# Reworking a Minibinder for a DUF2314 Domain-Containing Protein

The target is a DUF2314 domain-containing protein from Sphingomonadales, and the binder is an 88-residue minibinder.

Target sequence: MTLALAFFLVTVSASVSSAGEPVATFVERDDPELAAASAKARATLSDFLAVLDKGAPDTGGYQVKFALTPTEHIWVENVVRDGDTLTGTLGMKPLRSAHQKGDRVTVKLGEISDWGYWTRDNVAHGFHAYPVLFARLPKVEANARRRELGWPEQ

Starting binder, the first reference: MSLKEELEEIIYKLQVLAFDFAEGNEKVSEELKETARKLKRVVESSGIKLSKATLEESKDRVKLEIYGENISIYLDVKEGSKLYRAEV

Backbone model:
């Protein structure tokens, strides 16, 4: 069930054998709930950086989200820190850019709008936008996404 | 090409077309609908056990739902907001 009065949110995801590829959700550019989630992610960025700086083996899957373009926010995976920058690889092929999945990108700490990592028990931590996005999906789809993250169903 | 690769390719194309459609590009309407129909056909002929496979089309809206064993596809897009951005 899509909320939004003026448009429908789009989520396309598929998993045919294992954990699926990341997929895009289409949202309003000035979405206040996503802005609040981003503010929380930025306010707690130092927690993510402490985890990243400590590194493996208790955690992994370090990634950050930034605006690749004004119309596309995308995850950068396997990030490594060098001072005030993180370098990693694009987690998916962008929808409106010449970039490819796996392209190397460098992100300044100030450009980060979300972050995430995984613990050894396969639980995701961070990913502050996902509770907002999941609340806008049909219950079955939202719970499928929660299970992939190791989060309780709702 | 494997089933997984075929599905990923169709899904990627579907996302690109859905984004253009949401931005108001009316020219992609038929290709979007054709791509949604193709995805539904490929999944239905795959042997995957499905609990739902529906596609609803109108002049300005495409809604596709496919749920089953290890597959979950939800698309609901309406032409012309120009206010959208992609959020992963």
């Amino acid at each position: 069930m899509t909320l939004a009065l003026a448009f429908f949110l789009v989520t396309v995801s598929a998993s045919v054998s294992s954990a699926g590829e990341p997929v895009a959700t289409f949202v309003e550019r000035d979405d206040p709930e996503l802005a609040a989630a981003s503010a929380k992610a930025r306010a707690t960025l130092s927690d993510f950086l402490a985890v990243l700086d400590k590194g493996a083996p208790d955690t992994g899957g370090y990634q950050v989200k930034f605006a690749l373009t004004p119309t596309e926010h995308i995850w950068v995976e396997n990030v490594v820190r060098d001072g005030d920058t993180l370098t990693g690889t694009l987690g998916m092929k962008p929808l409106r850019s010449a970039h490819q999945k796996g392209d190397r990108v460098t992100v300044k700490l100030g450009e980060i709008s979300d972050w995430g990592y995984w613990t050894r028990d396969n639980v995701a931590h961070g990913f502050h936008a996902y509770p907002v996005l999941f609340a806008r999906l049909p219950k079955v789809e939202a719970n499928a996404r929660r299970r992939e993250l190791g989060w309780p169903e709702q | 090409m494997s089933l997984k690769e075929e599905l990923e390719e169709i899904i990627y194309k579907l996302q690109v077309l859905a984004f253009d459609f949401a931005e108001g590009n009316e020219k992609v309407s038929e290709e979007l609908k054709e791509t949604a129909r193709k995805l539904k056909r490929v999944v239905e002929s795959s042997g995957i056990k499905l609990s739902k496979a529906t596609l609803e089309e109108s002049k300005d809206r495409v809604k596709l739902e496919i749920y089953g064993e290890n597959i979950s596809i939800y698309l609901d897009v309406k032409e012309g907001s120009k206010l959208y951005r992609a959020e992963v």

Structures and outcomes alike were computed, not measured: each effect comes from a predicted complex, judged at its binding interface.

## Glu23 to Ala, Tyr74 to Phe, Arg85 to Glu, Glu87 to Gln

This mutant combined Glu23 to Ala in helix 1, Tyr74 to Phe in strand 3, and Arg85 to Glu and Glu87 to Gln in strand 4. It scored about level with the reference, which stayed in place. Glu23 had formed a salt bridge with the target's Arg29, while Ala23 only grazed the target's Arg96. Phe74 kept Tyr74's contact with target Pro138. Glu85 gave up contacts with target Arg29 and Thr71 but hydrogen-bonded to target His73, and Gln87 replaced a salt bridge to target Lys65 with a hydrogen bond. The binder also shifted, so losses and gains may simply have offset each other.

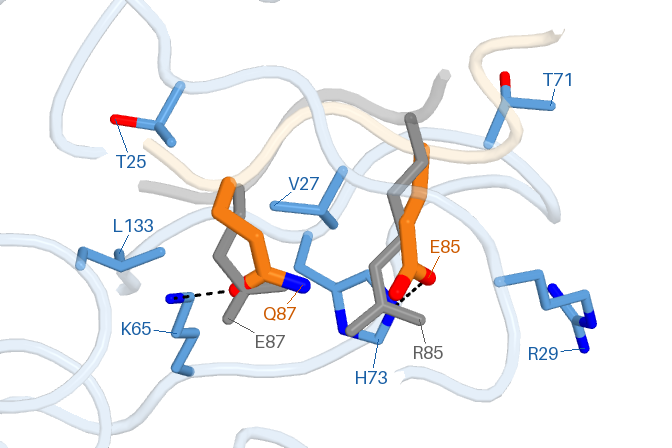
Arg85 to Glu and Glu87 to Gln, with the old side chains in gray, the new ones in orange and target residues including Val27, Lys65 and His73 in blue. Here and below, any dashes link polar atoms that lie close in one sampled model; the text counts only contacts that most of the models share.

## Lys4 to Asn, Phe19 to Leu, Lys78 to Leu, Tyr84 to Arg

The next mutant carried Lys4 to Asn and Phe19 to Leu in helix 1, Lys78 to Leu in strand 3, and Tyr84 to Arg in strand 4. It was expected to be a much stronger binder and became the reference. Tyr84 had rested on the target's Phe26. Arg84 lay along target Val27, Arg29, Thr71 and His73, with a side-chain hydrogen bond to His73 and backbone pairing with Val27. Leu19 kept Phe19's contacts with target Phe26 and Thr71 but not Arg96. Leu78 moved from target Phe8 to Ala4, and Asn4 made only slight contact with target Val12. Arginine's length and polarity may have helped, but the binder shifted and no single mutation can be credited.

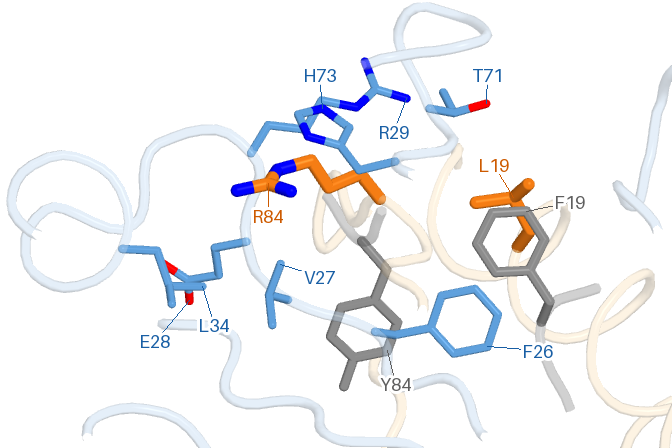
Tyr84 to Arg and Phe19 to Leu, beside target residues Phe26, Val27, Arg29, Thr71 and His73.

## Glu79 to Lys, Glu87 to Gln

Here Glu79 to Lys, in a loop, joined Glu87 to Gln in strand 4. The predicted effect was positive, and this mutant became the reference. In the shifted pose, Glu87 hydrogen-bonded to the backbone of target Trp75 but sat near target Glu77, a like charge. Gln87 kept that bond, along with contacts to target Ile74, Trp75, Gly91 and Met92. Losing the negative charge is a plausible reason for the gain. Residue 79 had only brushed target Met1 and then touched nothing steadily, though its share was not tested separately.

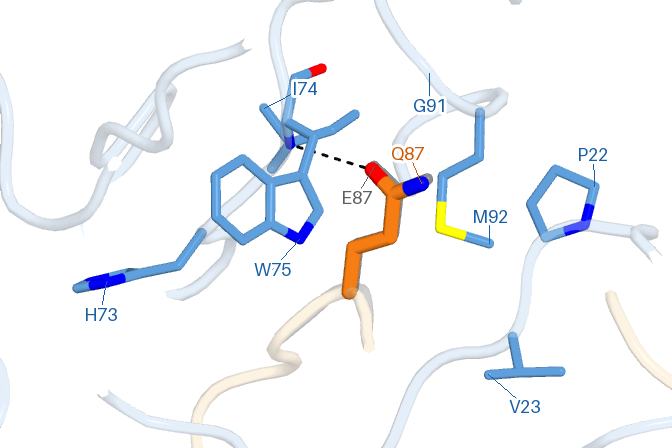
Glu87 to Gln, beside target residues His73, Ile74, Trp75, Gly91 and Met92.

## Leu19 to Gln, Leu83 to Phe

Leu19 to Gln in helix 1 was paired with Leu83 to Phe in strand 4. This mutant scored far below the reference, which was kept. Leu19 had rested on target Phe26, Thr71 and Arg96, and Leu83 on target Phe8 and Phe26. The complex was not predicted reliably enough for the new contacts to be read. Placing a polar side chain at position 19 may have hurt, but this pair cannot separate the two effects.

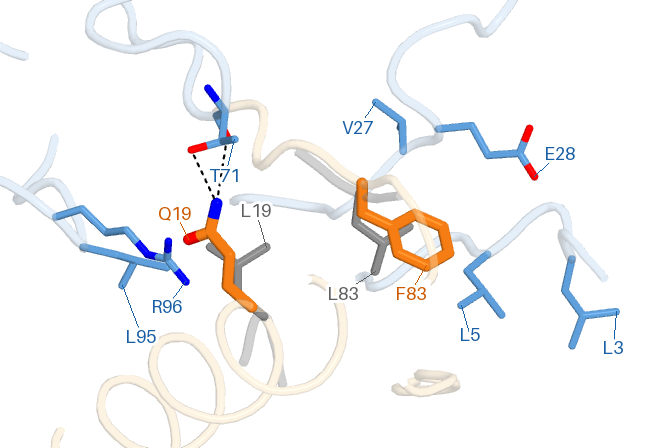
Leu19 to Gln and Leu83 to Phe, with target residues including Val27, Glu28, Thr71 and Arg96.

## Gln15 to Met, Arg84 to Phe, Arg85 to Ser, Gln87 to Ser

This mutant changed Gln15 to Met in helix 1 and, in strand 4, Arg84 to Phe, Arg85 to Ser and Gln87 to Ser. It was expected to be a weaker binder, so the reference stood. Arg85 had formed a salt bridge with target Glu72 and a hydrogen bond to the backbone of target Lys93; Ser85 made neither. Phe84 kept its neighbors but lost the bond to target His73. Ser87 kept its bond to the Trp75 backbone with less surface contact, while Met15 still met target Leu95. The shorter, uncharged Ser85 is a likely contributor, not a proven one.

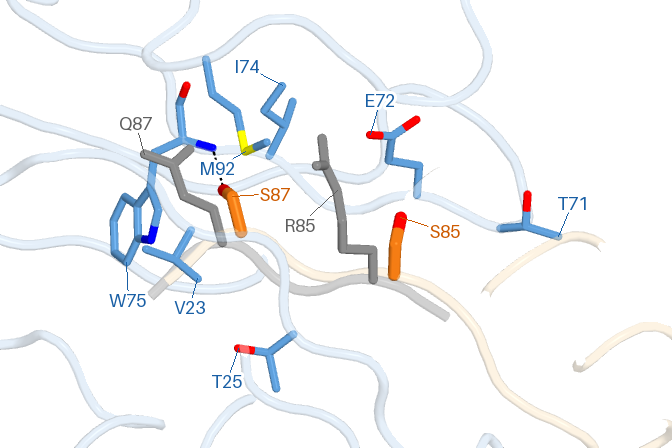
Gln87 to Ser and Arg85 to Ser, beside target residues including Thr71, Glu72, Ile74, Trp75 and Met92.

## Ile71 to Leu, Arg84 to Phe, Arg85 to Ser, Gln87 to Lys

Ile71 to Leu in strand 3 accompanied three strand 4 mutations: Arg84 to Phe, Arg85 to Ser and Gln87 to Lys. The predicted effect was strongly negative, and the reference did not change. Lys87 gained a salt bridge with target Glu77 and touched target Pro22, yet lost the side-chain bond to the Trp75 backbone. Ser85 again lacked the salt bridge to target Glu72, and Phe84 lacked the hydrogen bond to His73. Residue 71 had been marginal throughout. One new charge pair evidently did not make up for the combined changes.

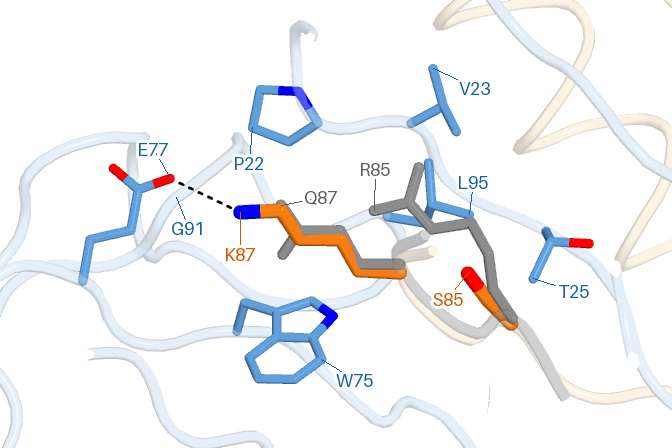
Gln87 to Lys and Arg85 to Ser, beside target residues including Pro22, Trp75, Glu77 and Gly91.

## Tyr12 to Val, Arg61 to Ile

Tyr12 to Val in helix 1 was combined with Arg61 to Ile in strand 2. The mutant scored far below the reference, which remained. Tyr12 had lain against target Lys93 and Leu95 and hydrogen-bonded to the backbone of target Pro94. Val12 kept only a slight touch on Leu95. Its smaller side chain, with neither ring nor hydroxyl, probably left this patch poorly covered. Residue 61 made no steady target contact before or after.

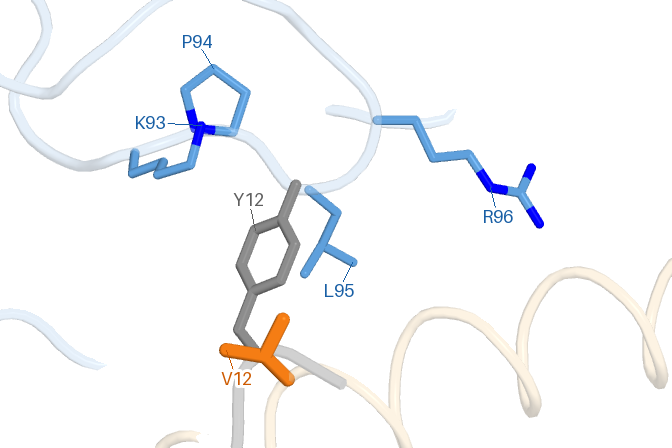
Tyr12 to Val, beside target residues Lys93, Pro94, Leu95 and Arg96.

## Leu83 to Phe

Leu83 to Phe was then tested alone in strand 4. It was predicted to bind far more weakly, and the reference held. Leu83 had rested on target Phe8 and Phe26; Phe83 met Ala6, Phe26 and Glu28 instead. The backbone hydrogen bond to target Arg29 survived. The larger ring may fit less well here, although the contacts alone do not explain so large a drop.

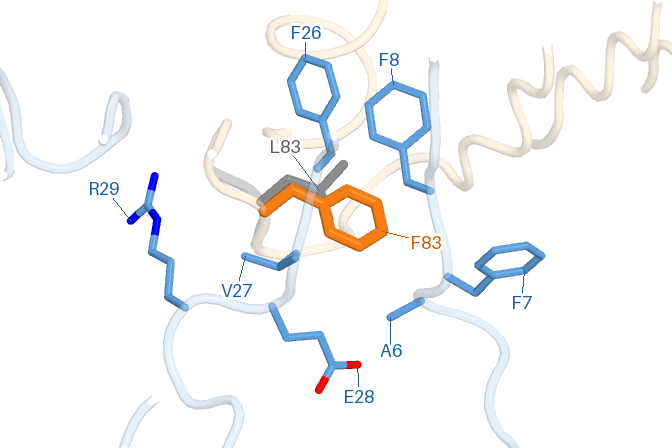
Leu83 to Phe, beside target residues Ala6, Phe8, Phe26, Glu28 and Arg29.

## Arg85 to Ala

Arg85 to Ala was also a single mutation in strand 4. The mutant scored far below the reference, which was retained. Ala85 kept the backbone pairing with target Thr71 and His73 and a contact with Phe26. It lost the salt bridge to target Glu72, the bond to the Lys93 backbone, and contacts with Ala24, Met92 and Leu95. Losing both charge and length is the likely reason.

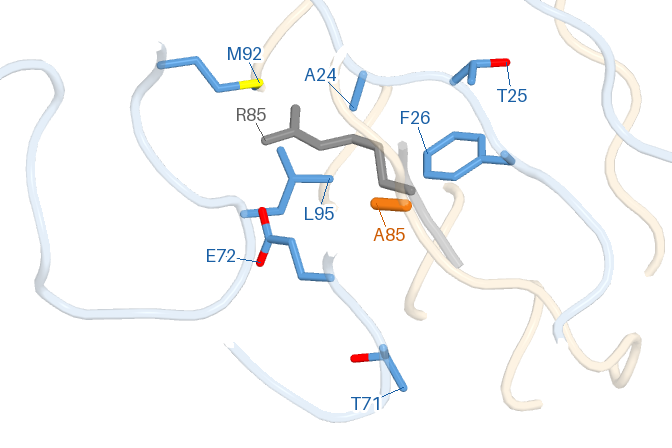
Arg85 to Ala, beside target residues Ala24, Phe26, Glu72, Met92 and Leu95.

## Ile73 to Ser, Arg84 to Tyr

This mutant joined Ile73 to Ser in strand 3 with Arg84 to Tyr in strand 4. No clear change was predicted, so the reference stayed. Tyr84 kept the backbone pairing with target Val27 and contacts with Arg29, Thr71 and His73, and added Glu28, but lost the side-chain bond to His73. Ser73, like Ile73, made only slight contact. Tyrosine's broad ring may have covered enough surface to compensate.

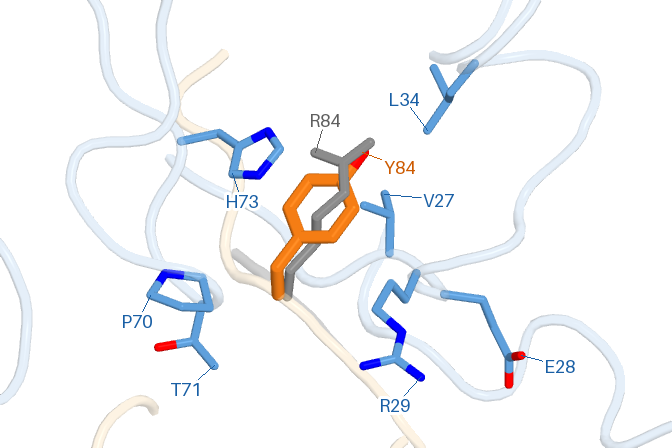
Arg84 to Tyr, beside target residues Val27, Glu28, Arg29, Thr71 and His73.

## Tyr12 to Phe, Asn70 to Tyr

Tyr12 to Phe in helix 1 came with Asn70 to Tyr in a loop. The mutant was expected to bind about as well as the reference, which was not replaced. Phe12 still covered target Lys93 and Leu95, but lost the hydrogen bond to the Pro94 backbone. Tyr70 moved its light contact from target Ala14 and Ser15 to Thr11, Val12 and Ser13. The aromatic ring at position 12 may matter more than its hydroxyl, unless Tyr70 masked a loss.

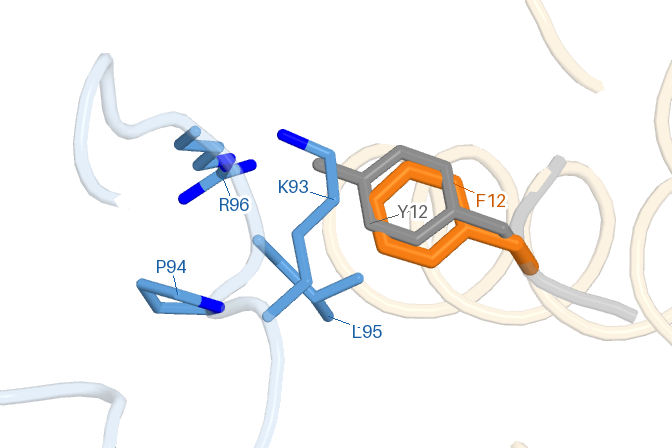
Tyr12 to Phe, beside target residues Lys93, Pro94, Leu95 and Arg96.

## Glu69 to Gln, Arg85 to Gln

Glu69 to Gln, in a loop, was paired with Arg85 to Gln in strand 4. The predicted effect was strongly negative, leaving the reference unchanged. Gln85 still reached target Ala24, Phe26, Glu72 and Leu95, but lost the salt bridge to Glu72 and the bond to the Lys93 backbone. Residue 69 had no steady target contact in either version. Keeping some length without the positive charge was apparently not enough.

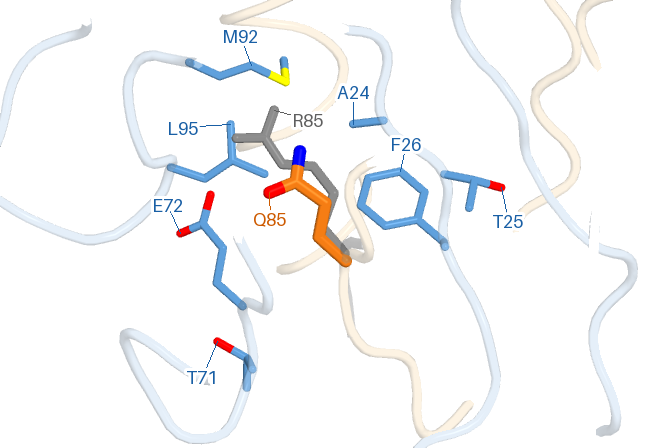
Arg85 to Gln, beside target residues Ala24, Phe26, Glu72, Met92 and Leu95.

## Ile71 to Val, Arg85 to Glu

Ile71 to Val in strand 3 was combined with Arg85 to Glu in strand 4. This mutant was expected to be a far weaker binder, and the reference stood. The binder shifted, leaving Glu85 with only slight contacts to target Thr25, Phe26, Thr71 and His73. Val71 remained marginal. Reversing the charge that had faced target Glu72 is a likely cause.

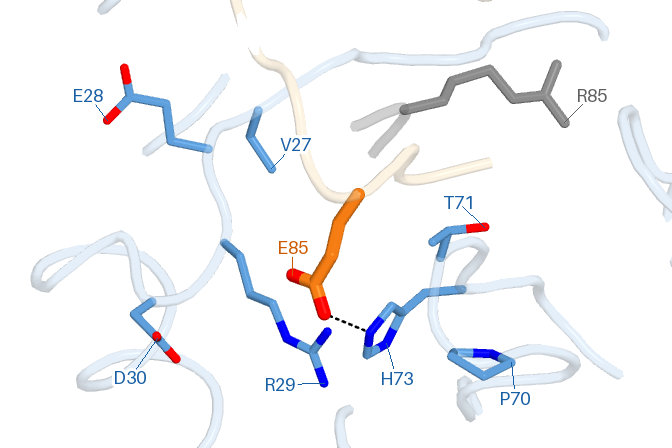
Arg85 to Glu, with the old binder laid onto the new pose, beside target residues including Val27, Arg29, Thr71 and His73.

## Asp76 to Gln

Asp76 to Gln was a single mutation in strand 3. It scored level with the reference, which was kept. Asp76 had touched target Phe8; Gln76 touched Leu5 instead. One modest contact replaced another, which fits the flat result.

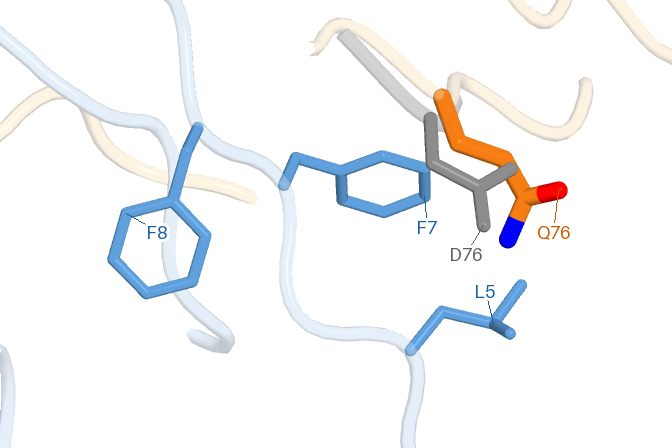
Asp76 to Gln, beside target residues Leu5, Phe7 and Phe8.

## Ile48 to Phe, Lys82 to His, Gln87 to Leu, Val88 to Arg

This mutant carried Ile48 to Phe and Lys82 to His in loops, Gln87 to Leu in strand 4, and Val88 to Arg at the chain's end. It scored far below the reference, which remained. Leu87 cannot replace glutamine's side-chain hydrogen bond to the Trp75 backbone, and it made only slight contacts. Val88 had rested on target Val23, Ala24, Thr25 and Tyr130; Arg88 kept only a backbone bond to Trp75. Residue 48 touched nothing steadily, and His82 preserved the backbone pairing with target Arg29. The binder shifted, so the blame cannot be divided.

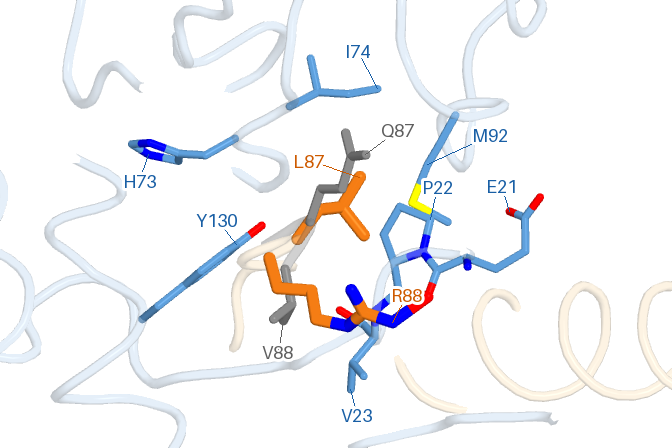
Gln87 to Leu and Val88 to Arg, beside target residues including Val23, Ile74, Met92 and Tyr130.

## Asp20 to Glu

Asp20 to Glu was a single mutation in helix 1. The mutant was expected to be a stronger binder and became the reference. Asp20 had formed a salt bridge with target Arg96. Glu20, longer but equally charged, lay against Arg96 without a clear salt bridge. The contacts therefore do not explain the gain.

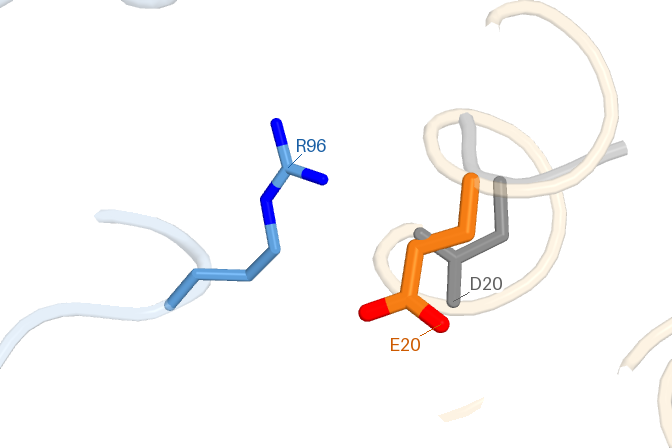
Asp20 to Glu, beside target residue Arg96.

## The final design

The Asp20 to Glu mutant was the best overall, predicted to bind far more strongly than the starting design.

Final binder: MSLNEELEEIIYKLQVLALEFAEGNEKVSEELKETARKLKRVVESSGIKLSKATLEESKDRVKLEIYGENISIYLDVLKGSKLRRAQV

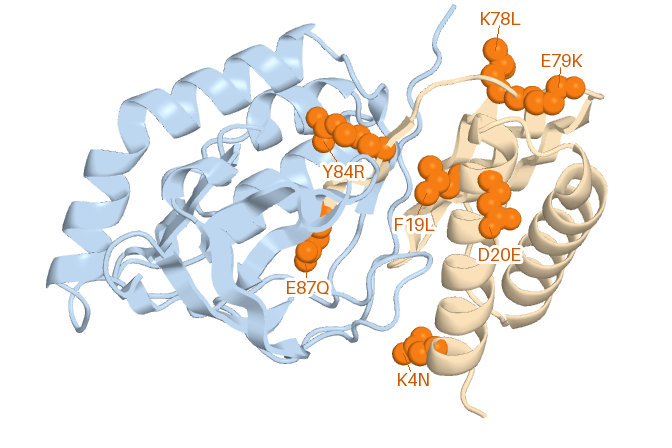
The whole final complex, with the target in pale blue, the binder in pale orange and the side chains that differ from the start as orange spheres.

## What this target wants from a binder

The predictions favor a binder whose last strand pairs with the target's edge and whose first helix covers the patch around target Leu95 and Arg96. Position 85 gave the clearest lesson: in the improved pose, keep arginine, which is long and positive enough to reach target Glu72. Alanine alone was far worse, and glutamine, glutamate and serine all appeared in losing mutants. In the starting pose, glutamate was tolerated among other changes.

Position 87 seems to suit glutamine, neutral beside target Glu77 and able to bond to the Trp75 backbone. Serine, lysine and leucine fared worse, but always in company. Position 84 accepted arginine or tyrosine, both offering broad contact. At position 83, leucine is favored and phenylalanine is best avoided.

In the helix, position 12 appears to need an aromatic ring, and position 20 favors glutamate over aspartate. A greasy leucine at position 19 and a small valine at position 88 look sensible, though neither was tested alone. The main things to avoid are losing the positive charge at 85, enlarging 83 and shrinking 12.